Substitutions in a minibinder against DNA polymerase III subunit delta'

Target, DNA polymerase III subunit delta' from Bdellovibrionales (possibly a single domain): MARMLDFVLGHQETIKKMVESFENGKPGQTFLFVGPGGIGKKLTAMGLAQALLCPSSPRGCGKCPSCFRISQGSHEGLKLIAPNGANIKMEQAKEVLEFLSLKSLTGNRVIVIDQAQTLNPQAANSLLKTLEEPPEGTFFFLIAPSVAGILPTIRSRSRIVQFRPLTQEDLGKRVKAPAWALKAAGGSFEKLAQLQDGPEQEVREKAVELLTLFIQDADFLLNELWRNEFKDRAQGQRMISYWIGFLKDAICLQEGAKTQIVNLDQAPLIKVLAELERPRILNLIQKALQVEQAFAANRDPQLIIEEFYVTSKA

Starting minibinder, 65 residues: SNYMARQQALFEEAEAQMEMADALEKMGEENPDLSDEERKAIAKEAMELRLSAAENFGRMLNQSF

Structure prediction before any mutation:
Amino acid sequence: MARMLDFVLGHQETIKKMVESFENGKPGQTFLFVGPGGIGKKLTAMGLAQALLCPSSPRGCGKCPSCFRISQGSHEGLKLIAPNGANIKMEQAKEVLEFLSLKSLTGNRVIVIDQAQTLNPQAANSLLKTLEEPPEGTFFFLIAPSVAGILPTIRSRSRIVQFRPLTQEDLGKRVKAPAWALKAAGGSFEKLAQLQDGPEQEVREKAVELLTLFIQDADFLLNELWRNEFKDRAQGQRMISYWIGFLKDAICLQEGAKTQIVNLDQAPLIKVLAELERPRILNLIQKALQVEQAFAANRDPQLIIEEFYVTSKA
Amino acid sequence: SNYMARQQALFEEAEAQMEMADALEKMGEENPDLSDEERKAIAKEAMELRLSAAENFGRMLNQSF
Repeated sequence: MARMLDFVLGHQETIKKMVESFENGKPGQTFLFVGPGGIGKKLTAMGLAQALLCPSSPRGCGKCPSCFRISQGSHEGLKLIAPNGANIKMEQAKEVLEFLSLKSLTGNRVIVIDQAQTLNPQAANSLLKTLEEPPEGTFFFLIAPSVAGILPTIRSRSRIVQFRPLTQEDLGKRVKAPAWALKAAGGSFEKLAQLQDGPEQEVREKAVELLTLFIQDADFLLNELWRNEFKDRAQGQRMISYWIGFLKDAICLQEGAKTQIVNLDQAPLIKVLAELERPRILNLIQKALQVEQAFAANRDPQLIIEEFYVTSKA
Repeated sequence: SNYMARQQALFEEAEAQMEMADALEKMGEENPDLSDEERKAIAKEAMELRLSAAENFGRMLNQSF
């Protein structure tokens, strides 16, 4: 059992100042945590909830029943809201309002709204007054990838905290992983875990194999193996994302920018790709970015790949 | 999406920087009237553009999921 804030990397001075302001009995506040997913925004919000709700320490002790319940997401002074399906619905906003309608007899109240950009318009409007002017002792932590999609009135009334991706060095201090994975994770624990997952490693291995076939003009469209690998839309999208990474690594190799190469374990593929003329590689990246968008738009994966292959041949 | 738009913008900026670097290198090689100092300044600017383009390509991968 431990303080959740002890596991947050980066932003230490900002977090320290927030905790110190809570010790001074500040009125209710709304915070907007922005930055890429999987870099510690929610962990920070939950750790601040420990500080605000811990009866033993103004910084959260990490070992009392209150701190434990917060780590499990279930505490009488904590309301955690996240999307149910595609968005956060009006019913969930009503739960927050009901939670706040109960008098806080002796303590603070913390509301965490994860993926706040997914509040549907009705839910967002129902919370607007409370988010702009929280009741005394009430603290909102809104979590989003960026300020886009958050109502301007909420943004203007929120303390915005920008979370940056972790450095490769900081991430490597917490997790043993190959250098390519640490670079590819871009400071995200969640992404690093996904990259190390056995099934995801198999997808990456197939992406390497199929890009080799795609480039080398071996009867790619006739090869039934690629058709099976692109049947699943999500897998196909991840494979194309890997291809973009390999292609941009080839550009970096051509330019002598070795520190920008991410896929350090795929030197043979990257060298083969770097033998292509640079305008060809850039065209492939541009088309692959369009393919990524097409997978997101619910088109037939196999037709997308066929079109990509035909239009990318010189 | 904001992710996909960001990826496209990074790629376009890097591509433009590399095109600019190519044009500078060609100018530096083909103009007989440039002094040695002018050639060195042009080469330095082209190199800086290529390094910035590579950095922009590196940023793309941080967002690829």

The site was a mostly helical surface of the target, where the hydrophobic I251, L282, I285 and L289 lay among the charged K248, E255 and R278. The binder faced it with two helices. Residues numbered up to 65 below belong to the binder, and those with higher numbers to the target.

Every structure and every gain, loss or unchanged result was a computational estimate, not a measurement. Each candidate was made from the working design, meaning the best so far, and compared with it.

1. F57L replaced a helix 2 phenylalanine that rested against target K248, I251 and L282. The candidate was expected to be a stronger binder and became the working design. L57 contacted target I251 and C252. Elsewhere, binder M18 reached target L282 and binder M60 reached target K248, while binder L61 left target V262. The smaller side chain may have let its neighbours settle closer while keeping the position hydrophobic.

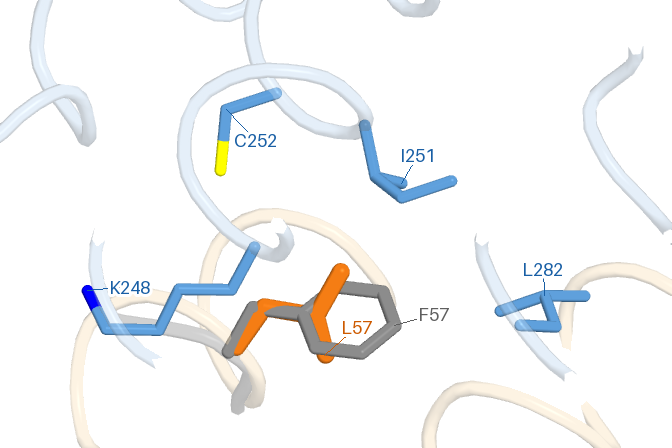
F57L is shown with the old side chain in gray, the new one in orange, and target K248, I251, C252 and L282 in blue. In every panel, a dashed line is a polar contact in that particular model; a bond that most other predictions lack is treated as absent in the text.

2. L57Y put tyrosine in place of the leucine now touching target I251 and C252. It was far inferior by the score, so L57 stayed. The binder could not be placed reliably on the target. Since phenylalanine had been accommodated here, the likely difficulty was the added hydroxyl, which needs both room and a hydrogen-bond partner.

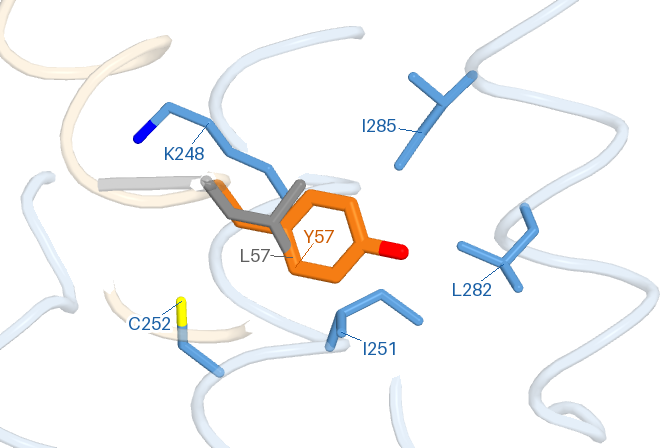
L57Y is laid onto the earlier design's pose, with target K248, I251, C252, L282 and I285.

3. R50G removed a helix 2 arginine that formed a salt bridge with target E255 but also sat near the positive target R278. Predicted affinity was about the same, and R50 was retained. G50 only grazed E255, and the binder shifted: its Q7, E15 and L51 met target L289, L282 and A257 respectively, while its M60 left target K248. These new contacts and relief from charge repulsion may have offset the lost salt bridge.

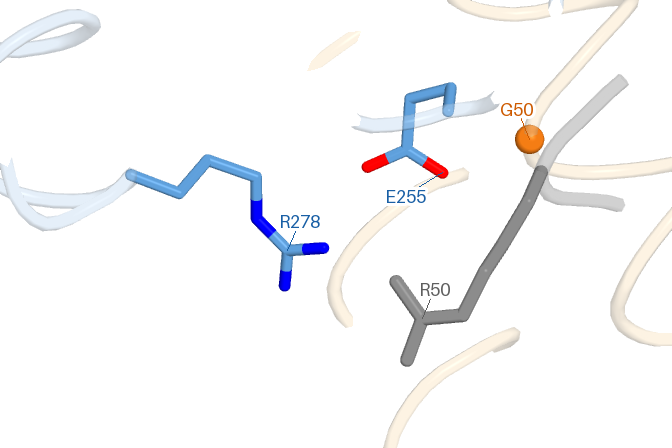
R50G is shown with target E255 and R278.

4. Y3I changed a tyrosine near the start of helix 1 that was hydrogen-bonded to target E292. The substitution was expected to enhance affinity and was carried forward. I3 had no persistent contact with the target, but the pose moved, bringing binder M47, L51 and A54 against target G256, A257 and Q260 respectively. Binder F11 lost target L289, and binder M60 lost target K248. The benefit was probably indirect, through the new seating of helix 2.

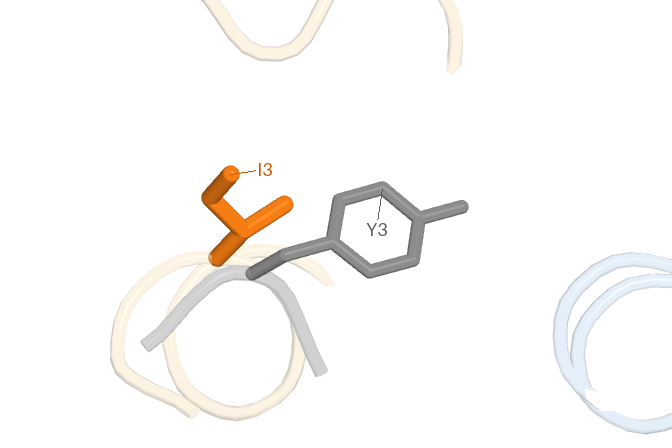
Y3I is shown with the old binder laid onto the new pose and no target residue near enough to draw.

5. F11Q exchanged the helix 1 ring lying across target L282, I285 and Q286 for a polar amide. This was expected to hurt greatly, and the working design kept F11. No dependable pose emerged. Glutamine presumably could not cover this largely hydrophobic patch as the phenyl ring had.

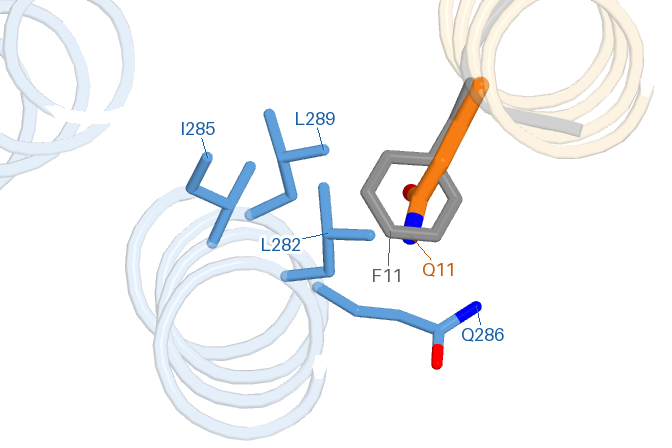
F11Q is laid onto the earlier design's pose, with target L282, I285, Q286 and L289.

6. F11H and E55T were made together. Binder F11 lay on target L282, I285 and Q286, while E55 in helix 2 only brushed target Q260. A much weaker binder was predicted, and neither substitution was kept. The pose was too uncertain to assign contacts. A smaller, more polar ring at position 11 was a plausible cause, given F11Q, but the effect of E55T was not separated from it.

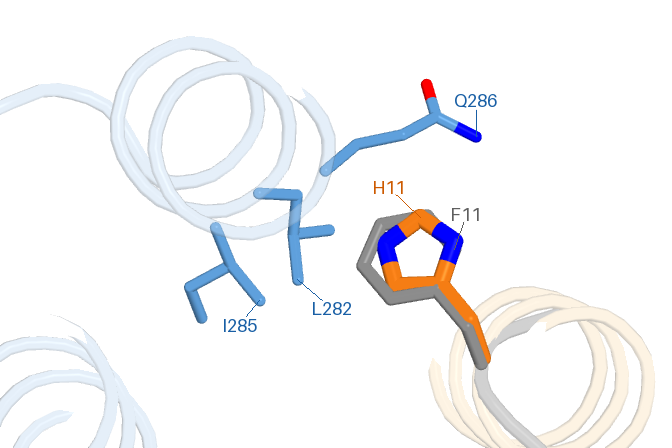
F11H is laid onto the earlier design's pose, with target L282, I285 and Q286.

7. D22N neutralized the helix 1 aspartate that formed a salt bridge with target R278. It was expected to reduce affinity sharply, so D22 remained. N22 made only marginal contact with R278, and binder M47 came away from target G256. Because asparagine is nearly the same size as aspartate, the result pointed to the negative charge as the useful feature.

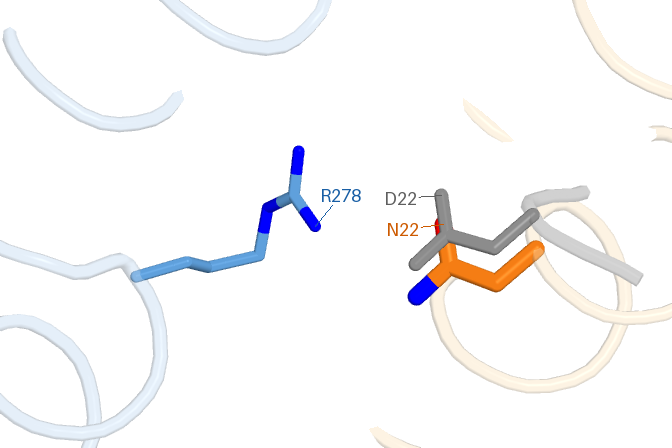
D22N is shown with target R278.

8. Q8N shortened a helix 1 glutamine that lightly touched target Q286. By the score the two designs were about level, and Q8 stayed. N8 made no lasting contact with the target, but there had apparently been little to lose.

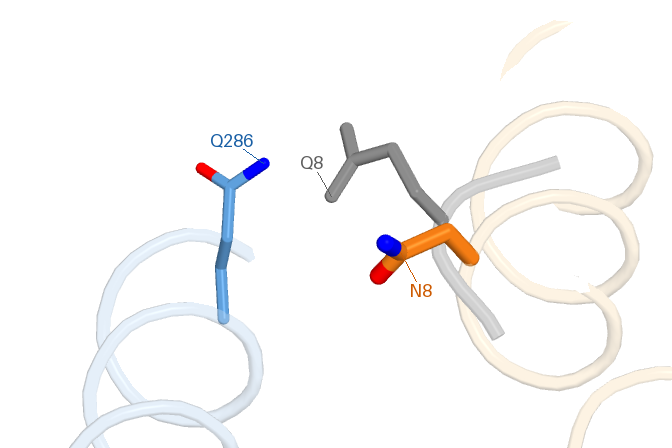
Q8N is shown with target Q286.

9. A54N enlarged the helix 2 alanine that sat against target Q260. The candidate was far inferior by the score and was dropped. N54 hydrogen-bonded to the backbone of target C252 and pressed against C252, E255 and A257. These added contacts did not explain the result. One possibility was that crowding, or stripping water from the amide, cost more than the hydrogen bond returned.

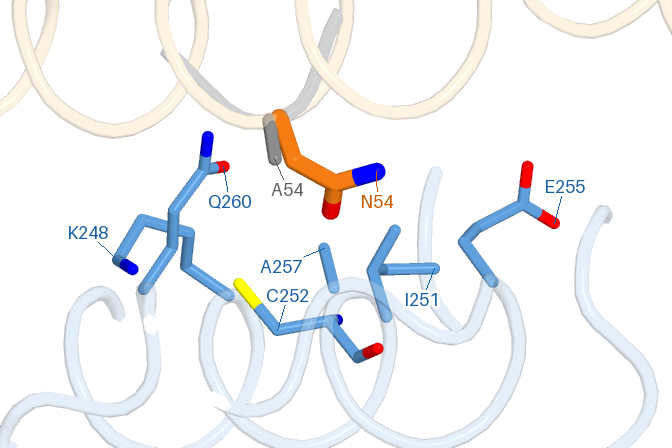
A54N is shown with target K248, I251, C252, E255, A257 and Q260.

10. Q7W and F11P altered two helix 1 residues. Q7 had skimmed target L289 and Q293, and F11 had covered target L282, I285 and Q286. Together they were expected to hurt severely, and both were discarded. No reliable complex was obtained. Proline removed the aromatic ring and probably disturbed the helix, since it lacks a backbone hydrogen-bond donor, although the bulky tryptophan may also have contributed.

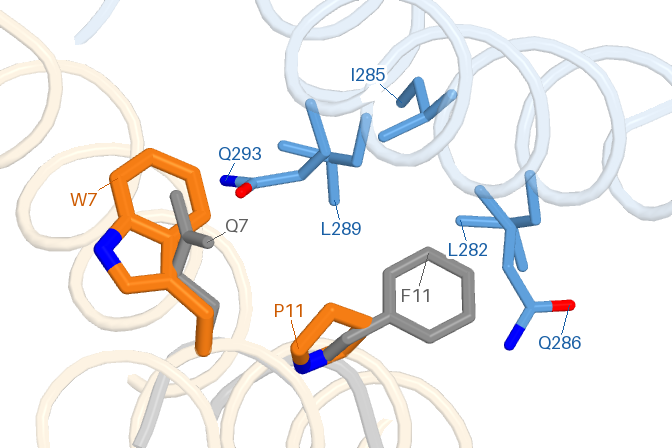
Q7W and F11P are laid onto the earlier design's pose, with target L282, I285, Q286, L289 and Q293.

11. M60L swapped the helix 2 methionine on target L289 for a branched side chain of similar size. Little change in affinity was expected, and the working design kept M60. L60 still contacted L289, though binder L61 lost target K248 and binder D22 came near the similarly charged target E255. Either hydrophobic residue seemed adequate here.

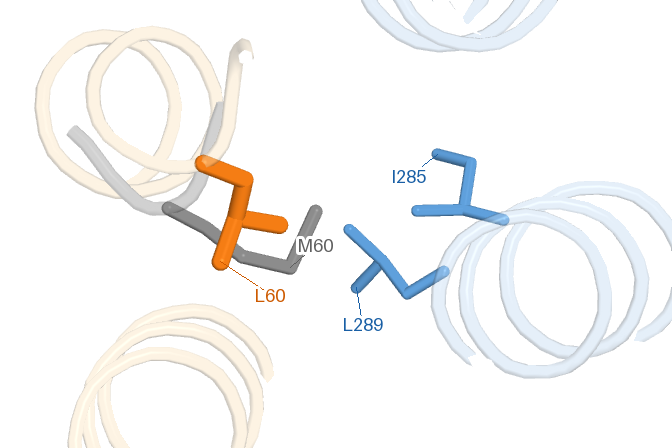
M60L is shown with target I285 and L289.

12. M18V shortened a helix 1 methionine that spanned target I251, E255, R278 and L282. The prediction was for a much weaker binder, and the substitution was not adopted. V18 still touched E255 and R278 but neither of the hydrophobic partners. Valine probably lacked the reach, and its branching next to the backbone is also less suited to a helix.

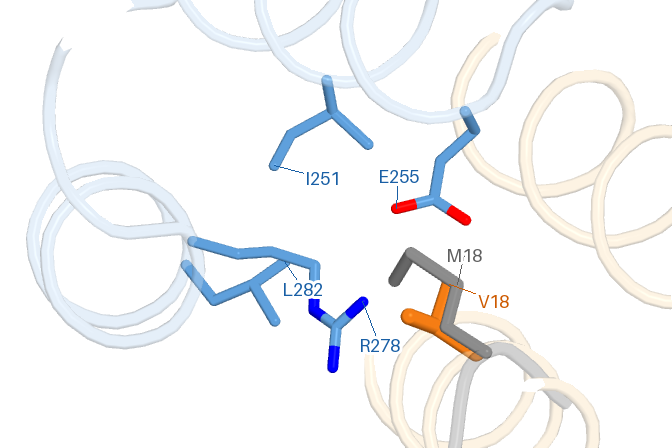
M18V is shown with target I251, E255, R278 and L282.

13. R50Y replaced the arginine that lay against target E255 in a salt bridge, close to target R278. The candidate was inferior by the score, leaving R50 in place. Y50 contacted E255 without the charge pairing, while binder E15 gained target L282 and binder M18 lost target I251. Since glycine had been tolerated, the missing salt bridge was unlikely to be the whole cause. The rigid ring may have prevented the compensating shift seen with glycine.

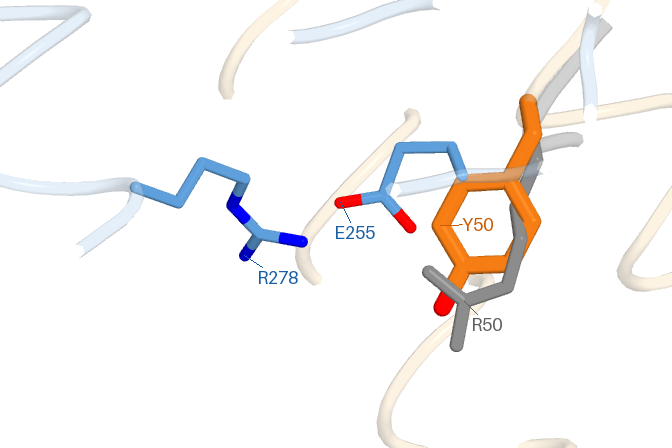
R50Y is shown with target E255 and R278.

14. D22W put tryptophan where aspartate had paired with target R278. A large reduction in affinity was expected, and D22 again stayed. The binder's placement could not be resolved. As with asparagine, loss of the charge was a likely cause, perhaps compounded here by bulk.

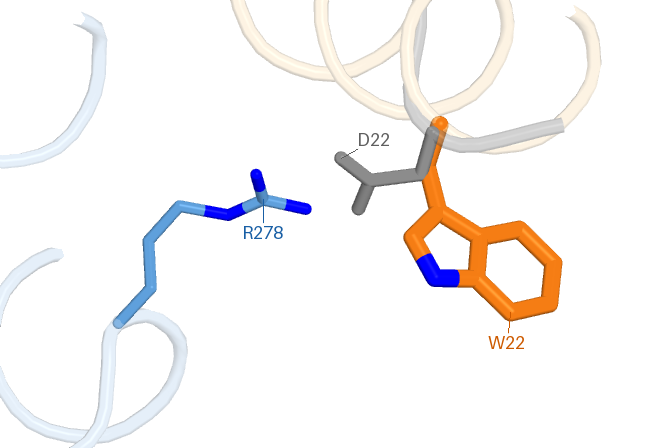
D22W is laid onto the earlier design's pose, with target R278.

15. E15V and M18L changed neighbouring turns of helix 1. E15 had scarcely reached target L282, whereas M18 had contacted target I251, E255, R278 and L282. The pair was expected to help, and both entered the working design. V15 rested on L282, and L18 held E255, R278 and L282 but not I251. Binder Q7 and F11 gained contact with target L289, and binder Q8 hydrogen-bonded to target Q286. Fuller hydrophobic cover of L282, which V18 had failed to reach, may have been responsible, but neither substitution was tested alone.

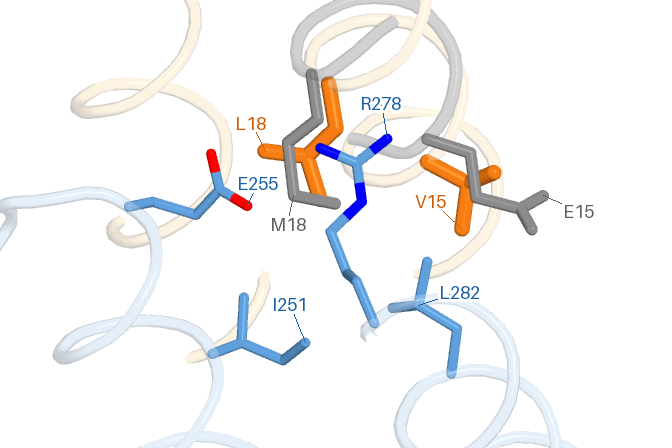
M18L and E15V are shown with target I251, E255, R278 and L282.

Candidate 15 was the best design overall, carrying Y3I, E15V, M18L and F57L. It was far superior to the starting design by the score, and its interface was predicted with confidence.

Final sequence: SNIMARQQALFEEAVAQLEMADALEKMGEENPDLSDEERKAIAKEAMELRLSAAENLGRMLNQSF

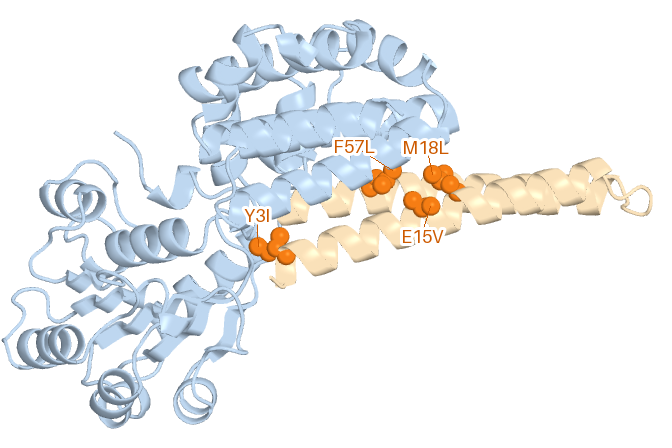
The whole final complex is shown with the target in pale blue, the binder in pale orange, and side chains that differ from the start as orange spheres.

On helix 1, the predictions favored a hydrophobic face over target L282, I285 and L289, built from phenylalanine at binder position 11 and the jointly introduced valine at 15 and leucine at 18. Position 18 appeared to need enough length to reach target L282. They also favored a negative charge at 22, opposite target R278.

On helix 2, they favored leucine over an aromatic ring at 57, beside target I251, and a small alanine at 54, against target Q260. Methionine and leucine served about equally at 60, on target L289. Binder M47 and L51 lay on the target loop at G256 and A257, and binder L61 on target I244, G245 and K248, though none of these was varied. Arginine and glycine were comparable at 50, as were glutamine and asparagine at 8 in helix 1, and isoleucine was preferred to tyrosine at 3 despite having no steady contact.

The predictions argued against removing the charge at 22, shortening 18 to valine, or placing asparagine at 54 or tyrosine at 50 or 57. They also strongly disfavored every candidate that gave up F11.